Tuning a nanobody against a Bacteroidales HNH endonuclease

The nanobody covers a largely helical surface of an HNH endonuclease from Bacteroidales, where exposed leucines and aromatic rings lie among polar and charged side chains. No experiment stands behind the structures or binding outcomes here; all are computed predictions.

Target sequence: MAKFTGTKDEFIDLFGATLLTNAVKYYTRSIRKAGQCSHCGRQTELQAAHIKDTPGRIDIARDILERHYSTGGDTVEVDMQEFLERFYEAHLPLESHFIPLCDSCHKSYDIGAVRYRRPAGSNPFGRFGMPQKNRD

Starting nanobody, numbered sequentially rather than by an antibody scheme: QVQLVESGGGLVQAGGSLRLSCAASGSGFVPLEVGWYRQAPGKQREVVATSILAISIYYADSVKGRFTISRDNDKNTVDLQMNNLKPEDTADYYCRAELLDLFDGVYDYWGQGTQVTVSS

Folding the sequences together gives this model.
Amino acid sequence: MAKFTGTKDEFIDLFGATLLTNAVKYYTRSIRKAGQCSHCGRQTELQAAHIKDTPGRIDIARDILERHYSTGGDTVEVDMQEFLERFYEAHLPLESHFIPLCDSCHKSYDIGAVRYRRPAGSNPFGRFGMPQKNRD
Amino acid sequence: QVQLVESGGGLVQAGGSLRLSCAASGSGFVPLEVGWYRQAPGKQREVVATSILAISIYYADSVKGRFTISRDNDKNTVDLQMNNLKPEDTADYYCRAELLDLFDGVYDYWGQGTQVTVSS
């Protein structure tokens, strides 16, 4: 099992643009399948737009390292499987972190030209809280 | 190169039990999703049980209460305990893993399969 020993900054430098990015890409795969855009309703391939003003993947990773892997200094010792389990849980429910948008609505959202509105009565574990891996 | 190797298949009488095991060779990856699939002659491959990071576990309705998936992250193994086997469980059983390479991406691997035959 892969283990890491080093500082929190060293962890982020080594894995931030690689492991952590690829893990989030994996977690959001169900959002990125063809479906209805949450803003315009178009049936198309979707993107997982990160909700503004919520912690991103690097902030989440630093929080996990500090709370669960700090040895009383700047050094952490990380079981990578356990870390990724905590990292996955910290992104659930997916709809608290990502909005399924088509390409154009995602670009507009990022620049502030459109606002996402959450459906009334939505459950944090709604249709985006479970991966669709069990379909045949 | 990663390889998945299944073991534990065989012939068993209805009502019996078998334990399938899948071992992943190699290093430099973290298992994201692991699971068991099956394919009976003339039928499409179907999911039996999956585990995402030991957090989200799914069972097909036809096996709930009879089959249990378990994983050992230290040994890079995933097991399927099959109890109260029925003739309908006769199939080739395949291990599948989605593995996150520490520095590249997610890759999908399949084992070669192990045959389970349940006689009445």

Initially, the binder's CDR1 reaches target Y26, R29, Q81 and L84, while CDR2 rests on target L84, E85, Y88 and E89. CDR3 lies mainly along the target stretch from L14 to Y26. Each candidate is built on the running best, beginning with this design.

The binder bearing E33I and L100F is predicted to engage the target far less tightly than the starting design. In CDR1, E33 had bonded to target Y26 and R29, while L100 in CDR3 nestled among target L19, N22, A23 and L84. No reliable pose emerges. Lost polar bonds or a crowded ring could be responsible, and both substitutions are discarded.

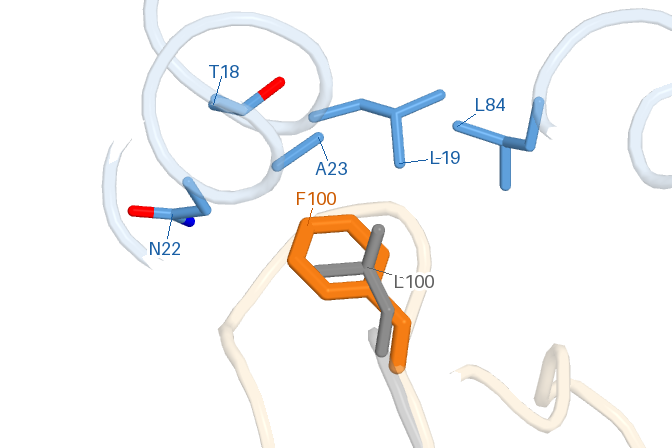
L100F, with the old side chain in gray, the new in orange, and target T18, L19, N22, A23 and L84 in blue. Throughout, dashed lines are the polar contacts of just the one model drawn; only those that persist from model to model count as bonds in the text.

The binder with Y58D is expected to roughly match the running best. Neither side chain at this CDR2 position holds a lasting target contact, which may explain the tolerance. Binder I52 and E98 lose some packing, and the running best stands.

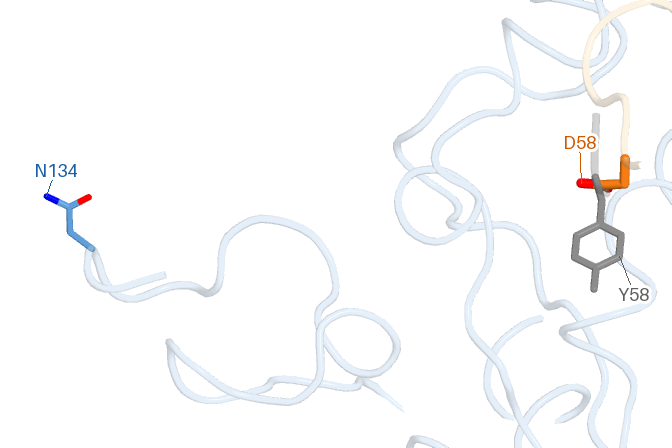
Y58D near target N134.

The P31R and A54S variant, modelled with the target, is seemingly a stronger binder. In CDR1, a glancing contact with target Q81 becomes a backbone hydrogen bond. In CDR2, where alanine only grazed target E85, serine bonds to it through both backbone and hydroxyl, a natural partnership for a carboxylate. The pose also shifts, bringing binder L102 onto target M80 while E33 loses its bonds. Credit cannot be divided, and both substitutions carry forward.

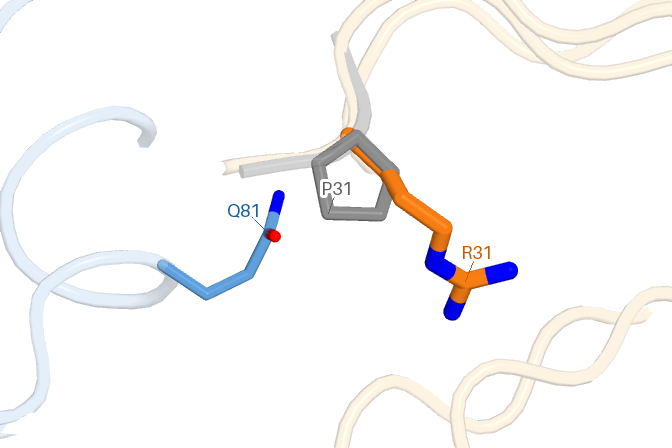
P31R beside target Q81.

Against the target, the L32D and I55V variant is predicted to perform far worse than the running best. Binder L32 had leaned on target Y26, and I55 on target Y88 and E89. The variant cannot be placed reliably, perhaps because a charge replaces a greasy contact while the shorter valine offers less surface.

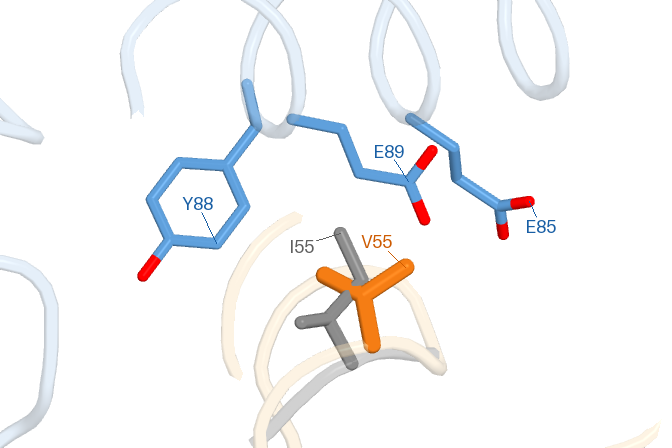
I55V with target E85, Y88 and E89.

The binder bearing L32F, E33M and S56L is computed to engage far less tightly, with no dependable pose. Of the original residues, only L32 packed firmly, against target Y26; E33 and S56 merely skimmed the surface. Added bulk may disturb the fit, but no single cause can be identified.

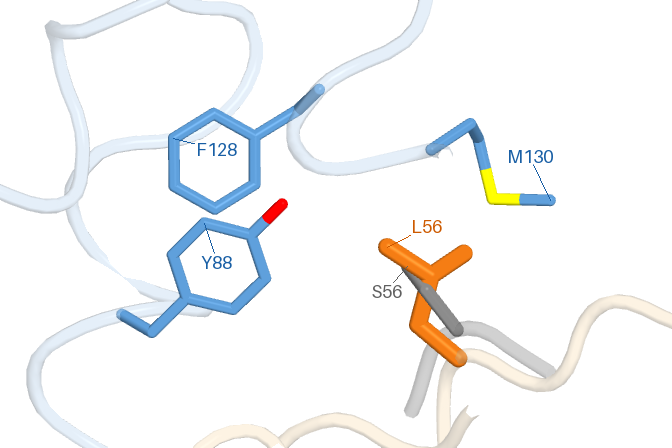
S56L, overlaid on the earlier pose, with target Y88, F128 and M130.

The binder with I52F is predicted to outbind the running best. Isoleucine at this CDR2 position rested against target G129, whereas phenylalanine reaches target Y26, Y27 and Y88. A broad, nonpolar ring plausibly suits this cluster of tyrosines. The substitution comes alone, so it earns the credit, and it is kept.

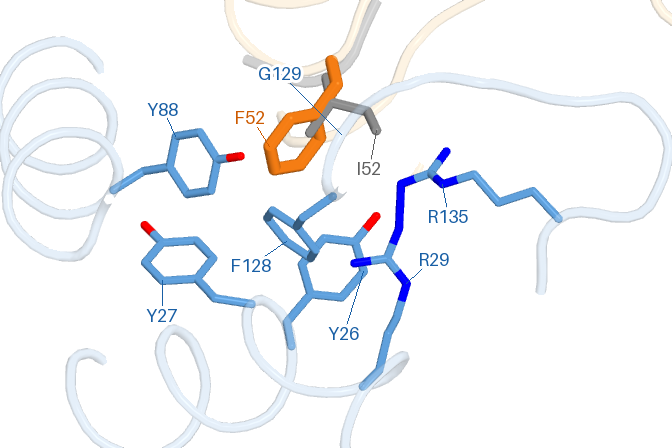
I52F among target Y26, Y27, Y88 and G129.

Modelled in complex, the E33Y and F103W variant is seemingly a weaker binder. Binder E33, by now paired with target R135, trades that salt bridge for a faint touch on target Y26. In CDR3, tryptophan covers target L14 and F15 as phenylalanine did, while binder L100 slips off target L84. Either loss could matter.

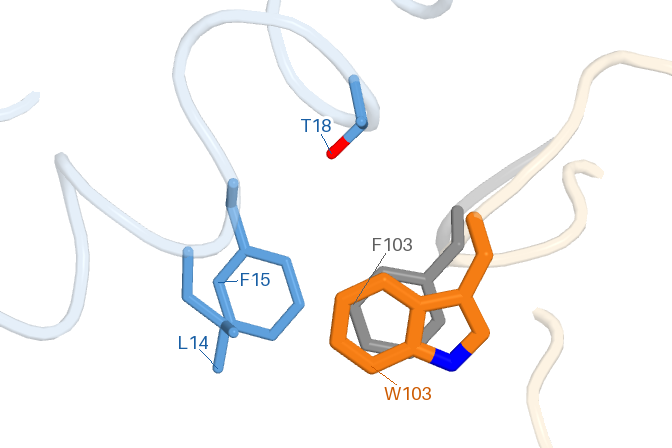
F103W with target L14, F15 and T18.

The L32F, S54N and F103T variant is expected to perform far worse than the running best, and yields no trustworthy pose. It alters contacts in every CDR: packing on target Y26, hydrogen bonds to target E85, and cover over target L14 and F15. Small, polar threonine seems a poor replacement for a ring, though any of the three could contribute.

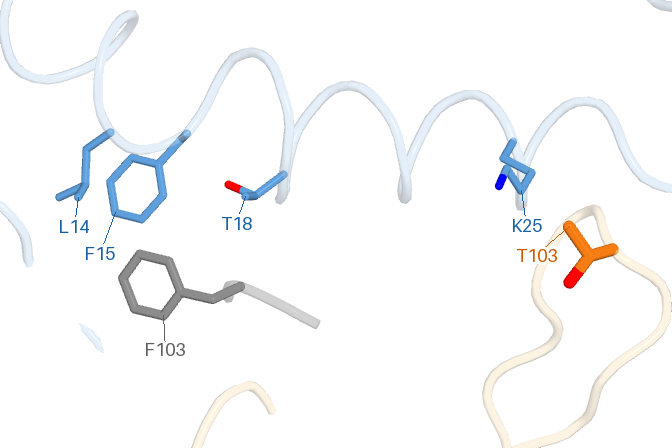
F103T, overlaid on the earlier pose, with target L14, F15, T18 and K25.

The binder bearing L102D is predicted to engage far less tightly. This CDR3 leucine lay against target F15, L19 and M80. Aspartate still meets F15 and forms a backbone-to-backbone hydrogen bond with L19, but stripping water from a carboxylate in such an oily patch probably costs much more than the bond repays.

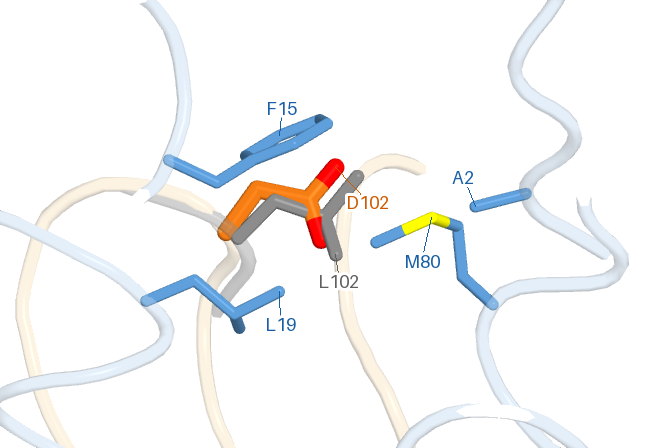
L102D with target A2, F15, L19 and M80.

The binder with L32V is computed to underperform the running best. Both side chains touch target Y26, so the contacts alone do not explain the drop. Valine, shorter and branched nearer the backbone, may meet the ring less snugly.

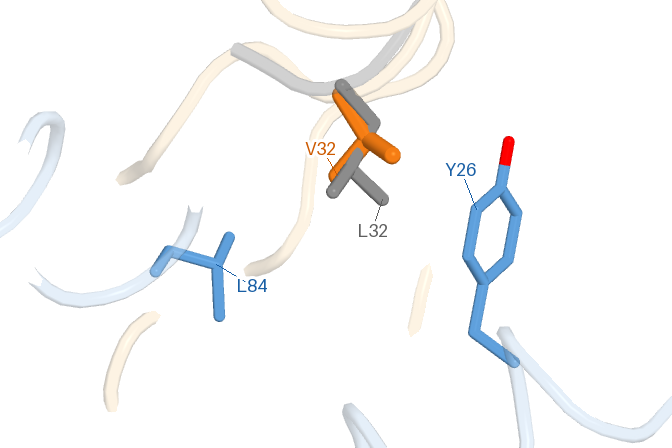
L32V with target Y26 and L84.

The modelled I55L variant is seemingly no different as a binder. Leucine sits against target Y88 and E89 as isoleucine did, suggesting that either shape serves. Binder F103 adds a contact with target T18, but the candidate is not adopted.

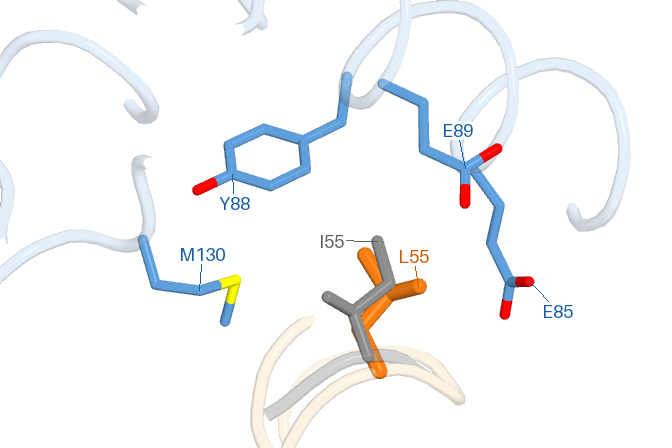
I55L with target E85, Y88, E89 and M130.

Against the target, the F52L and S56T variant is predicted to perform on par with the running best, which stays. Leucine retains target Y26 and Y88 and exchanges Y27 for F128, while threonine settles onto target P131, which serine only brushed. Leucine may suffice, or gains may offset losses.

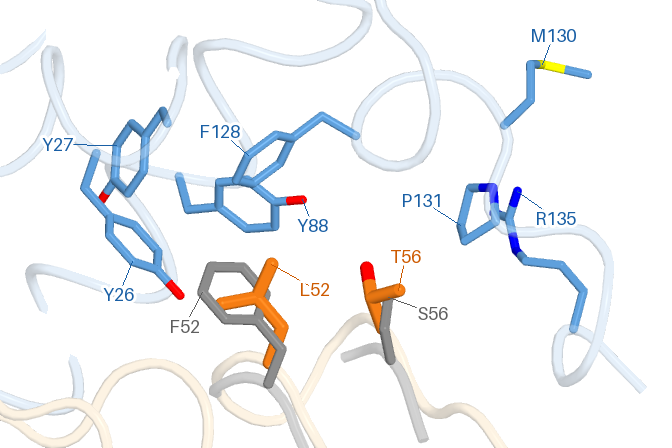
F52L and S56T with target Y26, Y27, Y88, F128 and P131.

The binder bearing R31P, F52L and Y58N is expected to engage about as tightly as the running best. Proline gives up the backbone bond to target Q81, leucine keeps only target Y26, and asparagine finds no stable partner. The contacts do not explain why these losses cost so little. Nothing carries forward.

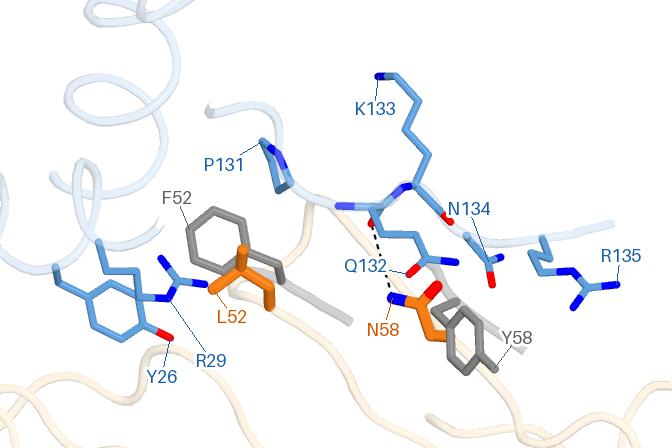
F52L and Y58N with target Y26, R29, P131 and K133.

The binder with F52P is predicted to underperform the running best by a wide margin, with no credible pose. The ring spanning target Y26, Y27 and Y88 is gone. Since leucine appears tolerable here, proline's constrained backbone and missing amide hydrogen probably do further harm by distorting CDR2.

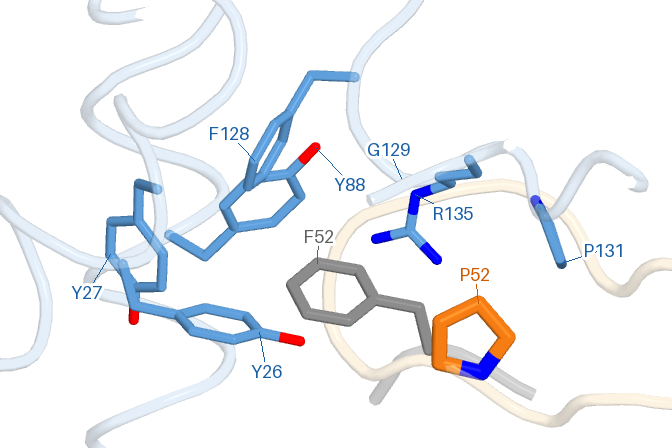
F52P, overlaid on the earlier pose, with target Y26, Y27 and Y88.

The L53F, S54T and D101T variant, modelled with the target, seemingly binds about as well and is set aside. Phenylalanine adds target Y27 and L84 to leucine's partners, and T54 preserves the hydroxyl bond to target E85. Binder position 101 remains peripheral. Binder D104 loses its backbone bond to target N22, possibly offsetting the extra packing.

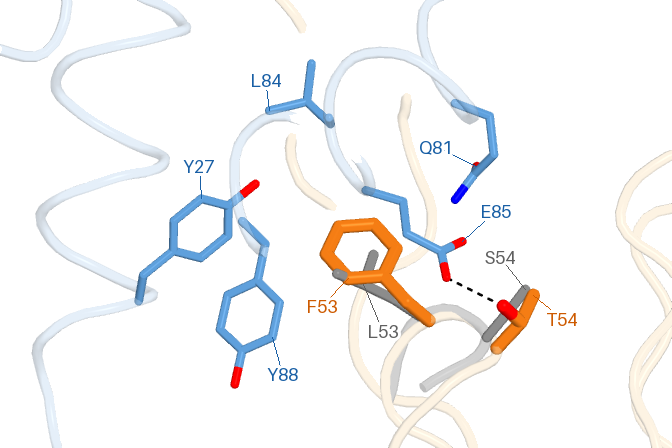
L53F and S54T with target Y27, Q81, L84, E85 and Y88.

The F52Y, L53M and Y58N variant is computed to perform worse than the running best. Tyrosine exchanges target Y27 for M130, methionine exchanges target Y88 for L84, and asparagine scarcely reaches target K133. A looser hold on the target's tyrosines is a plausible cause.

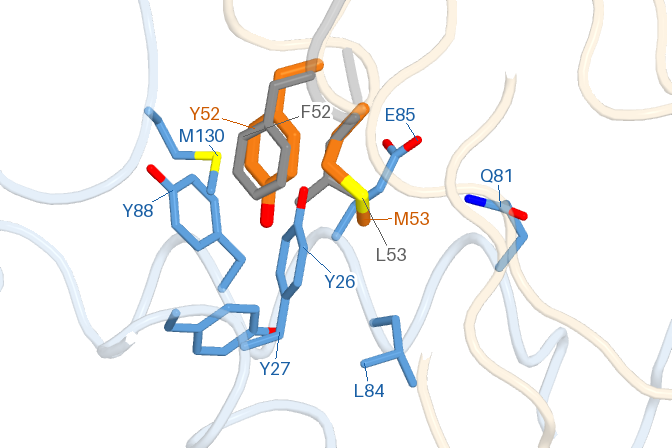
F52Y and L53M with target Y26, Y27, L84, Y88 and M130.

The binder bearing R31P, I55L and D104S is predicted to engage more tightly than the running best. Backbone bonds from binder positions 31 and 104 to target Q81 and N22 disappear, while L55 adds target E85 to its packing. Target Q81 now hydrogen-bonds with binder S54 and framework N73, and meets binder L53, which leaves target Y88. This rearrangement may explain the gain. I55L alone was neutral, and no single substitution can be credited; all three are kept.

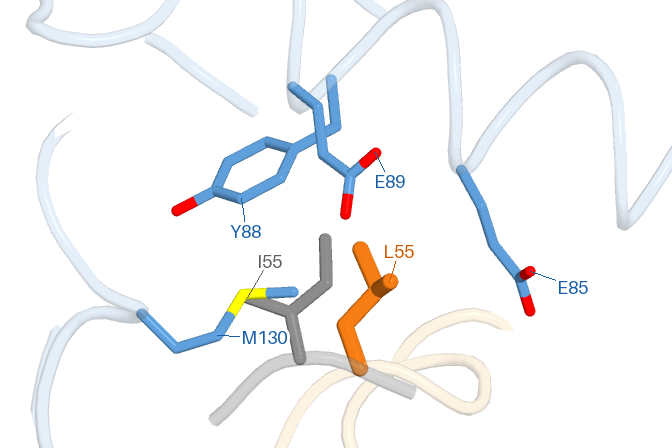
I55L beside target E85, Y88, E89 and M130.

This candidate is the overall best, predicted to bind far better than the start. It carries I52F, A54S, I55L and D104S, with proline restored at position 31.

Final sequence: QVQLVESGGGLVQAGGSLRLSCAASGSGFVPLEVGWYRQAPGKQREVVATSFLSLSIYYADSVKGRFTISRDNDKNTVDLQMNNLKPEDTADYYCRAELLDLFSGVYDYWGQGTQVTVSS

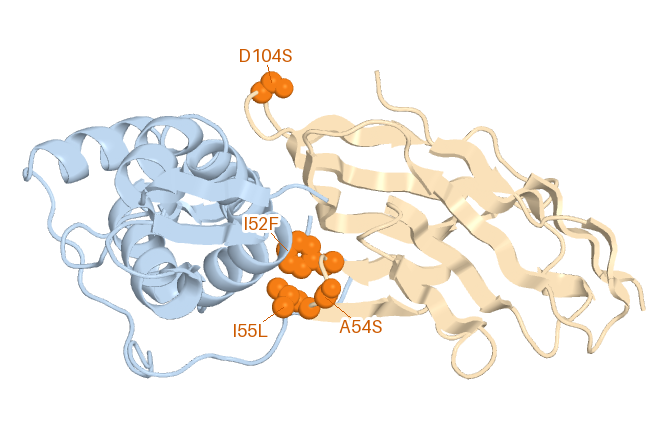
The final complex, with the target pale blue, the binder pale orange, and side chains that differ from the start as orange spheres.

The predictions favor hydrophobic packing bordered by hydrogen bonds. In CDR2, that means phenylalanine at 52 against target Y26, Y27 and Y88, although leucine is tolerated in combinations. It also means sizeable nonpolar residues at 53 and 55, and a small hydroxyl side chain at 54 facing target E85. In CDR1, leucine at 32 suits target Y26, and glutamate at 33 pairs with target R29, though its contribution is never isolated. In CDR3, binder L100, L102 and F103 cover the greasy patch around target L14, F15 and L19, while binder E98 and V106 meet target Y26.

The clearest things to avoid in the binder are aspartate at 102, proline at 52 and shortening leucine 32 to valine. Replacing E33, L100 or F103 also looks risky, on the weaker evidence of combined substitutions.